Scientist: The target is a disease resistance protein from the 50 kb inversion clade, possibly just one domain of it: MTSLATLQIYFFRELKELPSDITKLTALSDLTISDCGKLECLPEQGLEGLSSLRKLFIHSCKSLGSLPDGVRHLTSLQSLTIGGCPMLKERCKQGTGEDWHKIAHVPHVYLI

The starting design is an 85-residue minibinder: MSSLIARLLSSSDDDEDEEEIRRRFKRPLKKNSLRLTYDDGSSLSMAIEDDMIYILLRSKKGTIKAKKSSLKFNFNIIDEILSSQ

Predicted starting complex, target first:
């Protein structure tokens, strides 16, 4: 059986939210979302289903305001990169960010 | 392969379309684009440009290319792709 390993989403400039069906991708190891300037949220509970996710890359998604609580349950996550996302970068700062507790378990967090 | 992907691939068999699709995926991505890779090494690339959907499927069995009008489809392509996985 063939399973989806990586998913890259680029330049969906009118996309406001990701569908909750993303939770069905239990074998997904890498997720990239870039240049989705109107994307306002990630699925609140849907990210919990990404139990194999090792890399999450979010870049140039300027309308994303916060990480969903479900990120705290991504126990396989090894790398989180957030770039070109001013609101998320502030919320994810160690010590002061309101969302830091959701990612404190992630070994490598890159805010660029 | 999902029924959506099969439908998108089913009626495109024009040599001129194949060359256009090849040229489309040689350029930098600046438009609505998806790339999926699978644990067997196969991949699916999709791009939406000028009301057309361009599809490139690479697998061990070979490469399949398709070009379809996006104006004939009133759907969210991300929803359809994710629901088919």
């Amino acid at each position: 059986m063939t399973s989806l390993a990586t998913l890259q989403i680029y330049f969906f400039r009118e996309l406001k939210e990701l569908p909750s069906d993303i939770t069905k991708l239990t074998a997904l190891s890498d997720l990239t979302i870039s240049d989705c300037g109107k994307l306002e949220c990630l699925p609140e509970q849907g990210l919990e289903g990404l139990s194999s996710l090792r890399k999450l890359f979010i870049h140039s998604c300027k309308s994303l305001g916060s990480l969903p609580d479900g990120v705290r349950h991504l126990t396989s996550l090894q790398s989180l990169t957030i770039g070109g996302c001013p609101m998320l970068k502030e919320r994810c700062k160690q010590g002061t960010g309101e969302d830091w507790h959701k990612i404190a378990h992630v070994p490598h967090v890159y805010l660029i | 392969m999902s029924s959506l992907i099969a439908r998108l691939l089913s009626s495109s068999d024009d040599d001129e379309d194949e060359e256009e699709i090849r040229r489309r995926f040689k350029r930098p991505l600046k438009k609505n684009s998806l790339r999926l890779t699978y644990d067997d090494g196969s991949s699916l690339s999709m791009a939406i440009e000028d009301d057309m959907i361009y599809i490139l499927l690479r697998s061990k069995k070979g490469t399949i290319k398709a070009k379809k009008s996006s104006l004939k489809f009133n759907f969210n392509i991300i929803d359809e792709i994710l629901s088919s996985q």

How does it sit?

Colleague: Every structure and outcome here is computed, and none is measured. The binder's first strand, S33 to Y38, pairs with the target's strand from A5 to Y10 through backbone hydrogen bonds, with binder L34 and L36 against hydrophobic side chains. The binder's third helix lays I78 and L82 across target F12, L15, P19 and I22. This is our initial reference, the best design so far, against which a mutant is judged.

Scientist: Should a mutant with L36V, T37S and D40Y bind worse than the reference?

Colleague: Yes, far worse in the prediction, so the reference stays. Binder L36 lies against target L4 and L7, T37 hydrogen-bonds to A5 and T6, and D40 touches T2. The mutant has no reliable placement. Shortening neighbouring strand residues may loosen the pairing, but no single substitution can be blamed.

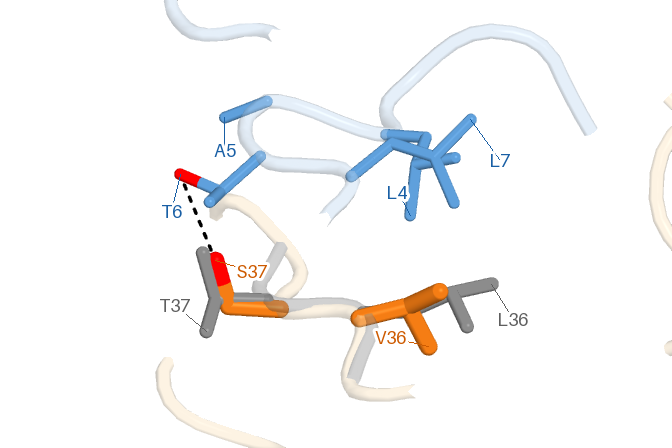
Binder T37S and L36V beside target L4, A5, T6 and L7, with old side chains gray, new ones orange and target residues blue. Dashes in these pictures mark polar contacts in a single prediction; some don't hold up in repeat predictions, and the text doesn't count them.

Scientist: How would binding shift with L34F, S83D and Q85D?

Colleague: It would likely weaken greatly, so we drop them. Binder L34 normally meets target I9 and F12, S83 grazes D21, and Q85 rests on L4 and L25. The new arrangement is uncertain. Phenylalanine might crowd its site, or the aspartates might suit neither the acidic D21 nor those leucines.

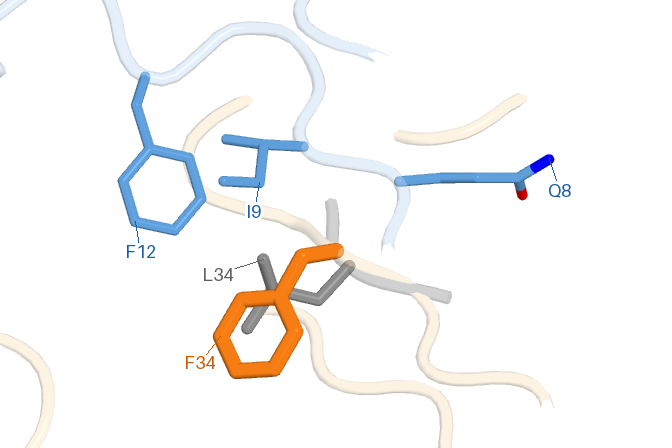
Binder L34F near target Q8, I9 and F12.

Scientist: Is binding impaired by I78L?

Colleague: No, it's predicted to be enhanced, and this mutant becomes the reference. In the binder's helix, leucine keeps isoleucine's contacts with target F12, L15 and P19 and also reaches I9. Moving the branch farther from the backbone probably fits this hydrophobic patch better.

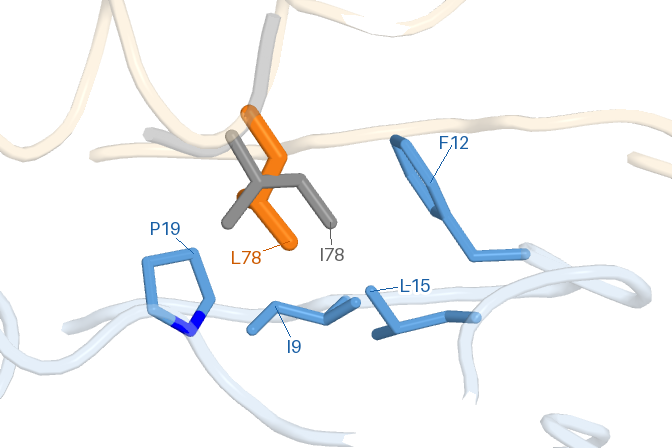
Binder I78L with target I9, F12, L15 and P19.

Scientist: Is the binder improved by L78K with L82A?

Colleague: It appears not; predicted binding worsens sharply, so both leucines stay. Binder L78 covers the patch around target F12, and L82 covers P19 and I22. The mutant finds no dependable position, plausibly because it puts a charge on a greasy surface while removing nearby hydrophobic bulk.

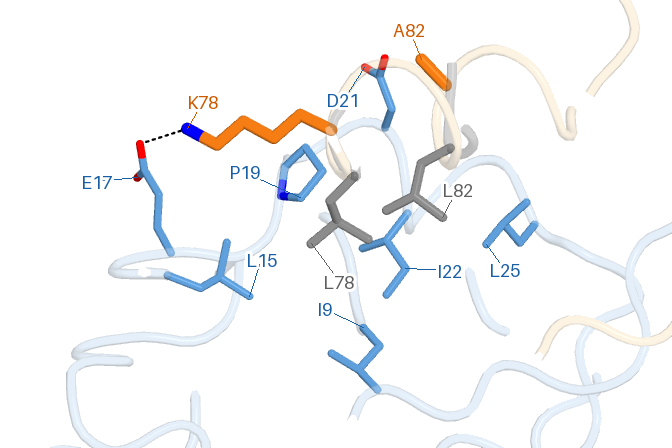
Binder L78K and L82A near target I9, L15, P19 and I22.

Scientist: Are L34Q, L78M and S83E together harmful or helpful to the complex?

Colleague: Very harmful, by the prediction, and we discard them. The binder leucines both contact target I9 and F12, while S83 skirts D21. With no trustworthy model of the mutant, I can only suspect the polar glutamine, the more flexible methionine or repulsion between glutamate and D21.

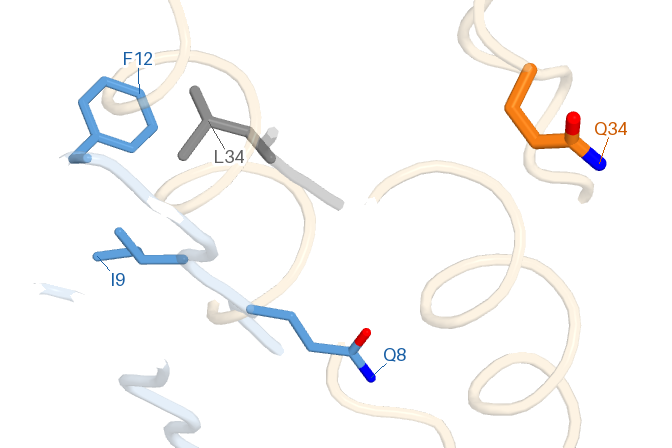
Binder L34Q, laid onto the earlier design's pose, near target Q8, I9 and F12.

Scientist: Should K31E, F73S and L82I make it bind worse?

Colleague: No, it should bind better in the model, and all three enter the reference. Binder I82 keeps target P19 and I22 and adds L7 and D21, while binder S83 settles against D21. Binder E31 still brushes target Y10 and F11 and now approaches the oppositely charged R13. Position 73 makes no lasting contact either way. Broader helix contact may help, but the credit belongs to the set.

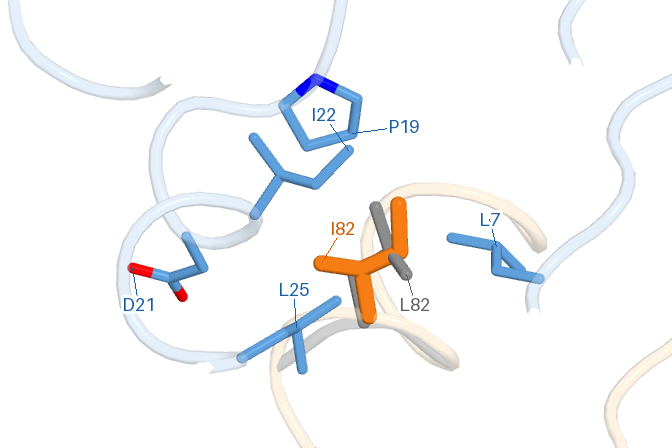
Binder L82I with target L7, P19, D21, I22 and L25.

Scientist: What would K30R, R35S and L78A do to binding?

Colleague: It would likely weaken, so the reference holds. Binder position 30 keeps its hydrogen bond involving target R13, and 35 stays paired with Q8. But A78 touches only F12, losing I9, L15 and P19. That uncovered patch is the likeliest cause, though the substitution isn't tested alone.

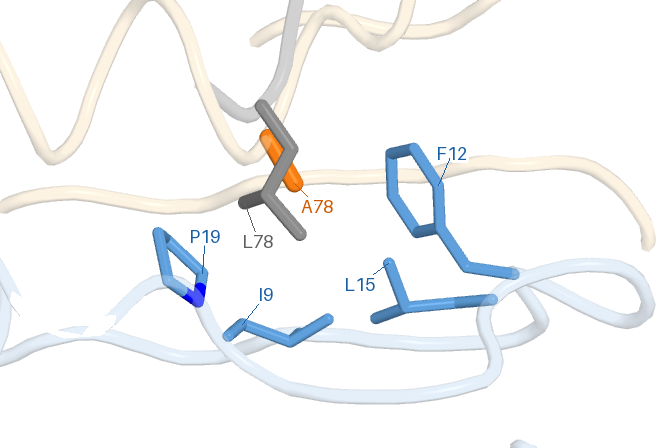
Binder L78A with target I9, F12, L15 and P19.

Scientist: Do L29D, L34V and I77V impair binding?

Colleague: No, predicted binding is preserved, though without a gain we don't adopt them. Binder D29 meets target Y10 and F11 as leucine does. V34 keeps F12 but loses I9, and V77 slips away from F12. These smaller aliphatic side chains seem adequate here.

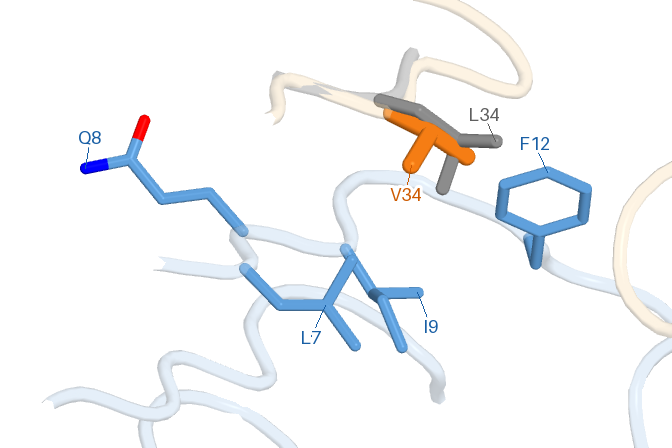
Binder L34V near target L7, Q8, I9 and F12.

Scientist: Is the binder improved by K30M, E31Q and R35Y?

Colleague: It appears not; the prediction hardly changes, and the reference stands. Binder M30 keeps the bond to target R13, Q31 loses its faint contact with R13, and Y35 stays paired with Q8 while adding Y10. The hydrogen bonds at 30 and 35 use the binder's backbone, which may explain why different side chains serve.

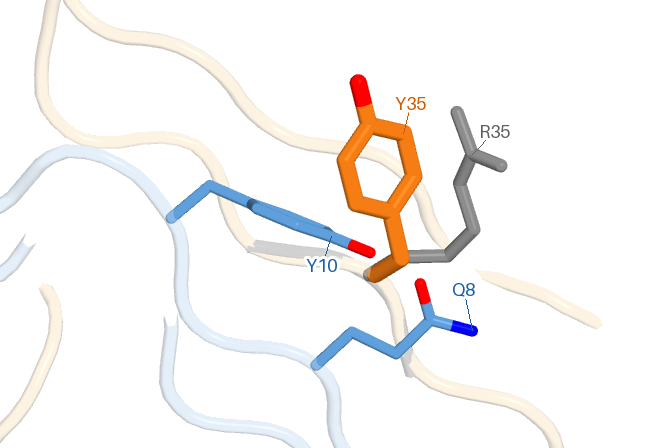
Binder R35Y with target Q8 and Y10.

Scientist: Is L29P with N74A harmful or helpful?

Colleague: Helpful, as modelled, and both join the reference. Binder P29 retains target Y10 and F11, while A74 touches F12, which asparagine doesn't steadily do. Binder I48 also gains F12 and F75 gains L15 and P19, although I77 loses F12 and L78 loses I9. Proline may stiffen the loop and alanine may let the helix reseat, but their effects can't be separated.

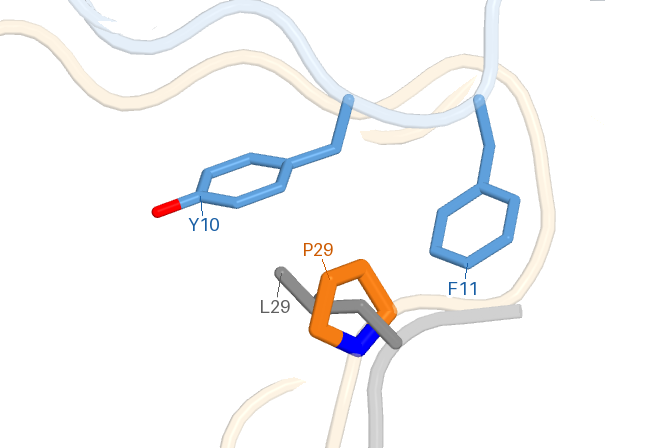
Binder L29P with target Y10 and F11.

Scientist: Should L34N alone bind worse than the reference?

Colleague: Yes, it's predicted to be far worse, so leucine stays. Binder L34's contacts with target I9 and F12 give way to no credible docking at all. This substitution is isolated, and it suggests that a polar amide is costly among those hydrophobic side chains. That would also fit the earlier glutamine mutant.

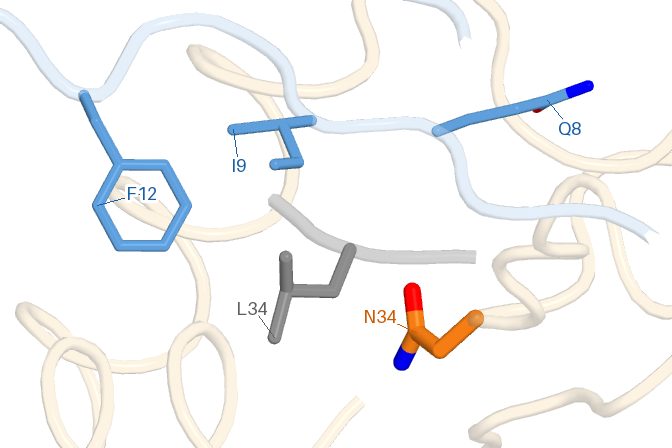
Binder L34N, laid onto the earlier design's pose, near target Q8, I9 and F12.

Scientist: How would binding respond to L44V, D51G and K65R?

Colleague: It would probably not shift, so we leave them out. These binder positions, in the second strand, a loop and the fourth strand, have no steady contact with the target before or after.

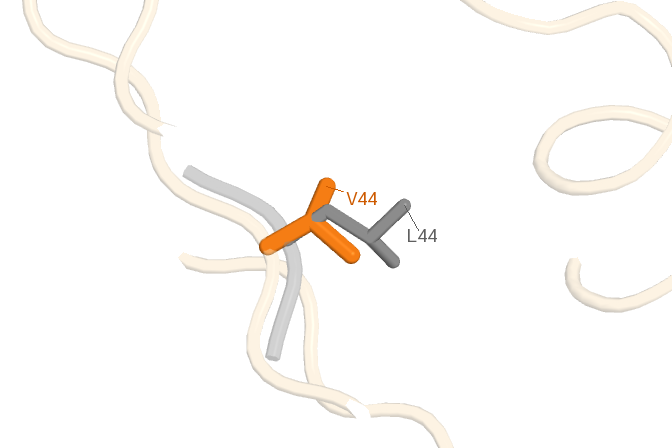
Binder L44V, with no target residue close enough to be drawn.

Scientist: Is binding impaired by D39K?

Colleague: No, it's expected to be preserved, and the reference is unchanged. Binder K39 keeps the backbone pairing with target S3, loses aspartate's additional bond there, and gains a backbone bond to T2 and contact with A5. Binder Y38 trades S3 for M1. This end of the interface seems to accommodate either charge.

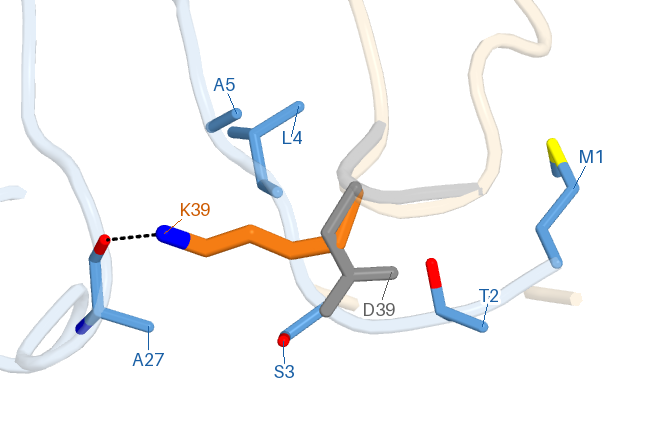
Binder D39K near target M1, T2, S3, L4 and A5.

Scientist: Do N32T, S33Q and L36I improve the binder?

Colleague: Apparently not; predicted binding is much the same, so they aren't kept. Binder T32 replaces a backbone-to-backbone bond with a side-chain bond to target F11's backbone. Q33 still pairs with Y10, and I36 still meets L4 and L7. Binder T37 gains bonding to target T6, while K30 loses its bond to R13, so gains and losses may cancel.

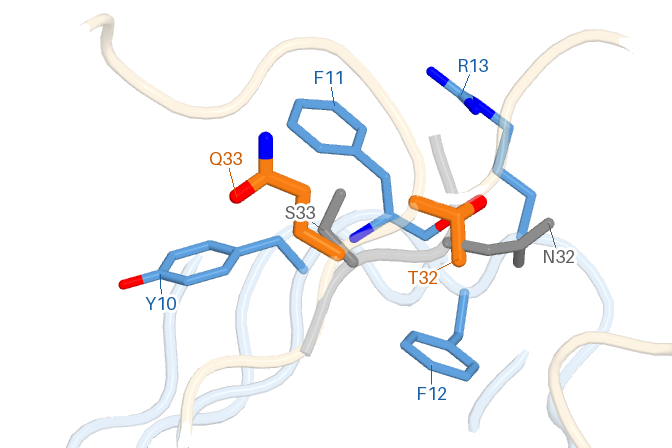
Binder N32T and S33Q with target Y10, F11, F12 and R13.

Scientist: Is L34I harmful or helpful?

Colleague: Neither; it's modelled as roughly neutral, and we keep leucine. Binder I34 holds target F12 but loses I9, which binder L78 picks up. Binder L36 loses target L7, and S33 gains side contact with Y10. As with valine, a branched aliphatic side chain appears sufficient.

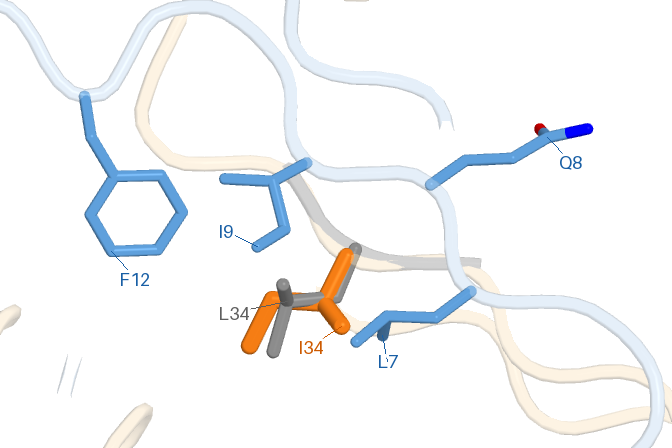
Binder L34I near target L7, Q8, I9 and F12.

Scientist: Should A74F with S83K bind worse than the reference?

Colleague: Yes, worse in the prediction, so both are set aside. Binder F74 still touches target F12, and K83 touches D21 without forming a salt bridge. Despite some gains along the strand, binder I48 and L78 lose F12, and N32 loses its backbone bond with F11. The large ring may displace its neighbours, though lysine could contribute too.

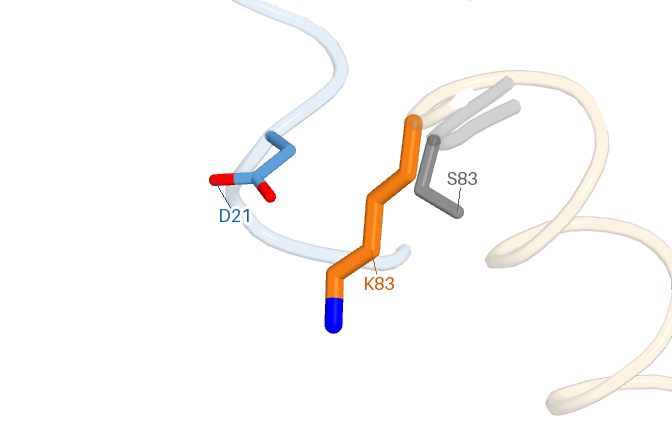
Binder S83K beside target D21.

Scientist: How would binding shift if the binder took on L4Y and S12G?

Colleague: It would probably stay level, leaving the reference in place. These positions lie in the binder's first helix and a loop, and neither the old nor the new residues engage the target consistently.

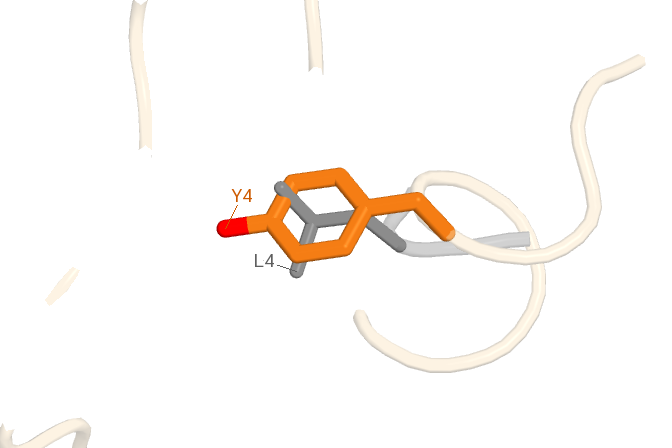
Binder L4Y, with no target residue near enough to be drawn.

Scientist: Is binding impaired when D39K comes with N76E?

Colleague: No, the model preserves it, and we carry neither forward. Binder K39 again makes backbone bonds with target T2 and S3, while helix position 76 has no stable target contact as asparagine or glutamate. This agrees with D39K alone.

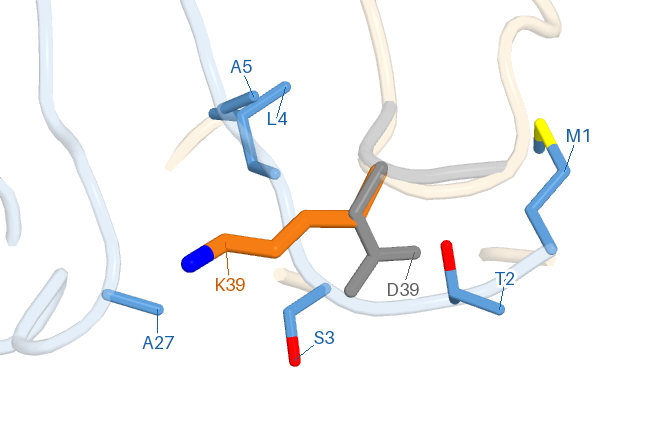
Binder D39K beside target M1, T2, S3, L4 and A5.

Scientist: Is the binder improved by L36M, Y38R and I48V?

Colleague: It appears not; the computed result is about the same, so the reference remains. Binder M36 keeps target L4 and L7. R38 gives up tyrosine's contact with L4 but hydrogen-bonds to T2. V48 loses F12, and binder L34 moves from I9 and F12 to L7. New polar bonds may offset the lost packing, but the contacts don't fully explain the tie.

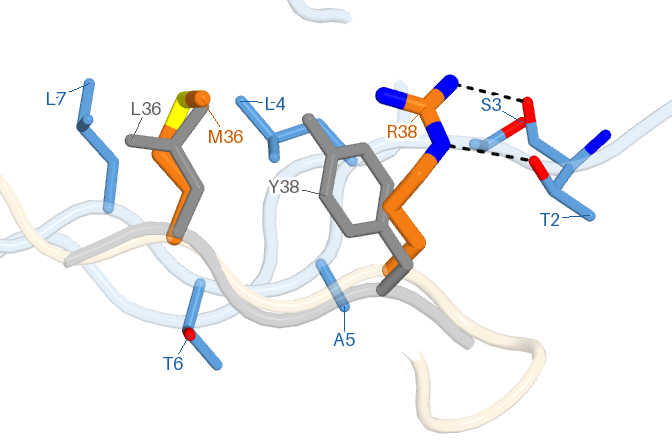
Binder Y38R and L36M with target T2, S3, L4, T6 and L7.

Scientist: Which design comes out best overall?

Colleague: The one carrying L29P, K31E, F73S, N74A, I78L and L82I: MSSLIARLLSSSDDDEDEEEIRRRFKRPPKENSLRLTYDDGSSLSMAIEDDMIYILLRSKKGTIKAKKSSLKSAFNILDEIISSQ

It is predicted to bind far better than the start, with a confidently modelled interface. Its E31 forms a salt bridge with target R13, while its D79 sits near the like-charged target D21.

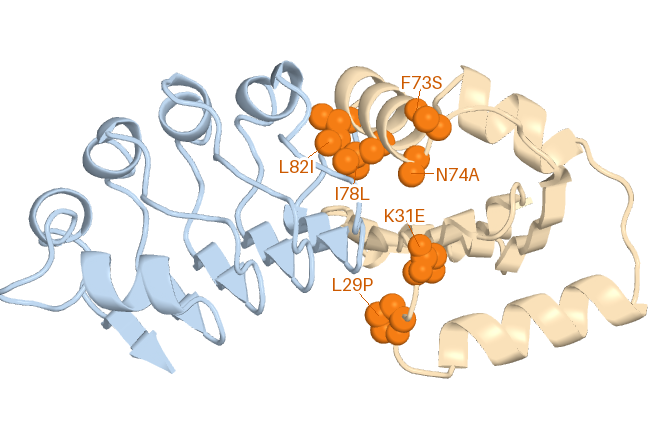
The whole final complex, with the target pale blue, the binder pale orange and side chains that differ from the start as orange spheres.

Scientist: So what does this target want from a binder?

Colleague: The predictions favor backbone pairing from binder N32 to D39, beside a hydrophobic helix face covering target F12, L15, P19 and I22. Binder position 34 wants a branched aliphatic side chain: leucine, isoleucine or valine. Position 36 accepts leucine, isoleucine or methionine against target L4 and L7. On the helix, leucine does best at 78, and the best design pairs it with isoleucine at 82 and a small alanine at 74, though those two arrive with other substitutions, as does proline at 29. Positions 30, 35 and 39, which bond through their backbones, allow more variety.

The clearest thing to avoid is a polar amide at 34. Less certainly, since they appear only in combinations, the predictions disfavor aromatic bulk at 34 or 74, charge at 83, a charged or tiny residue at 78, and shrinking 82 or the pair at 36 and 37.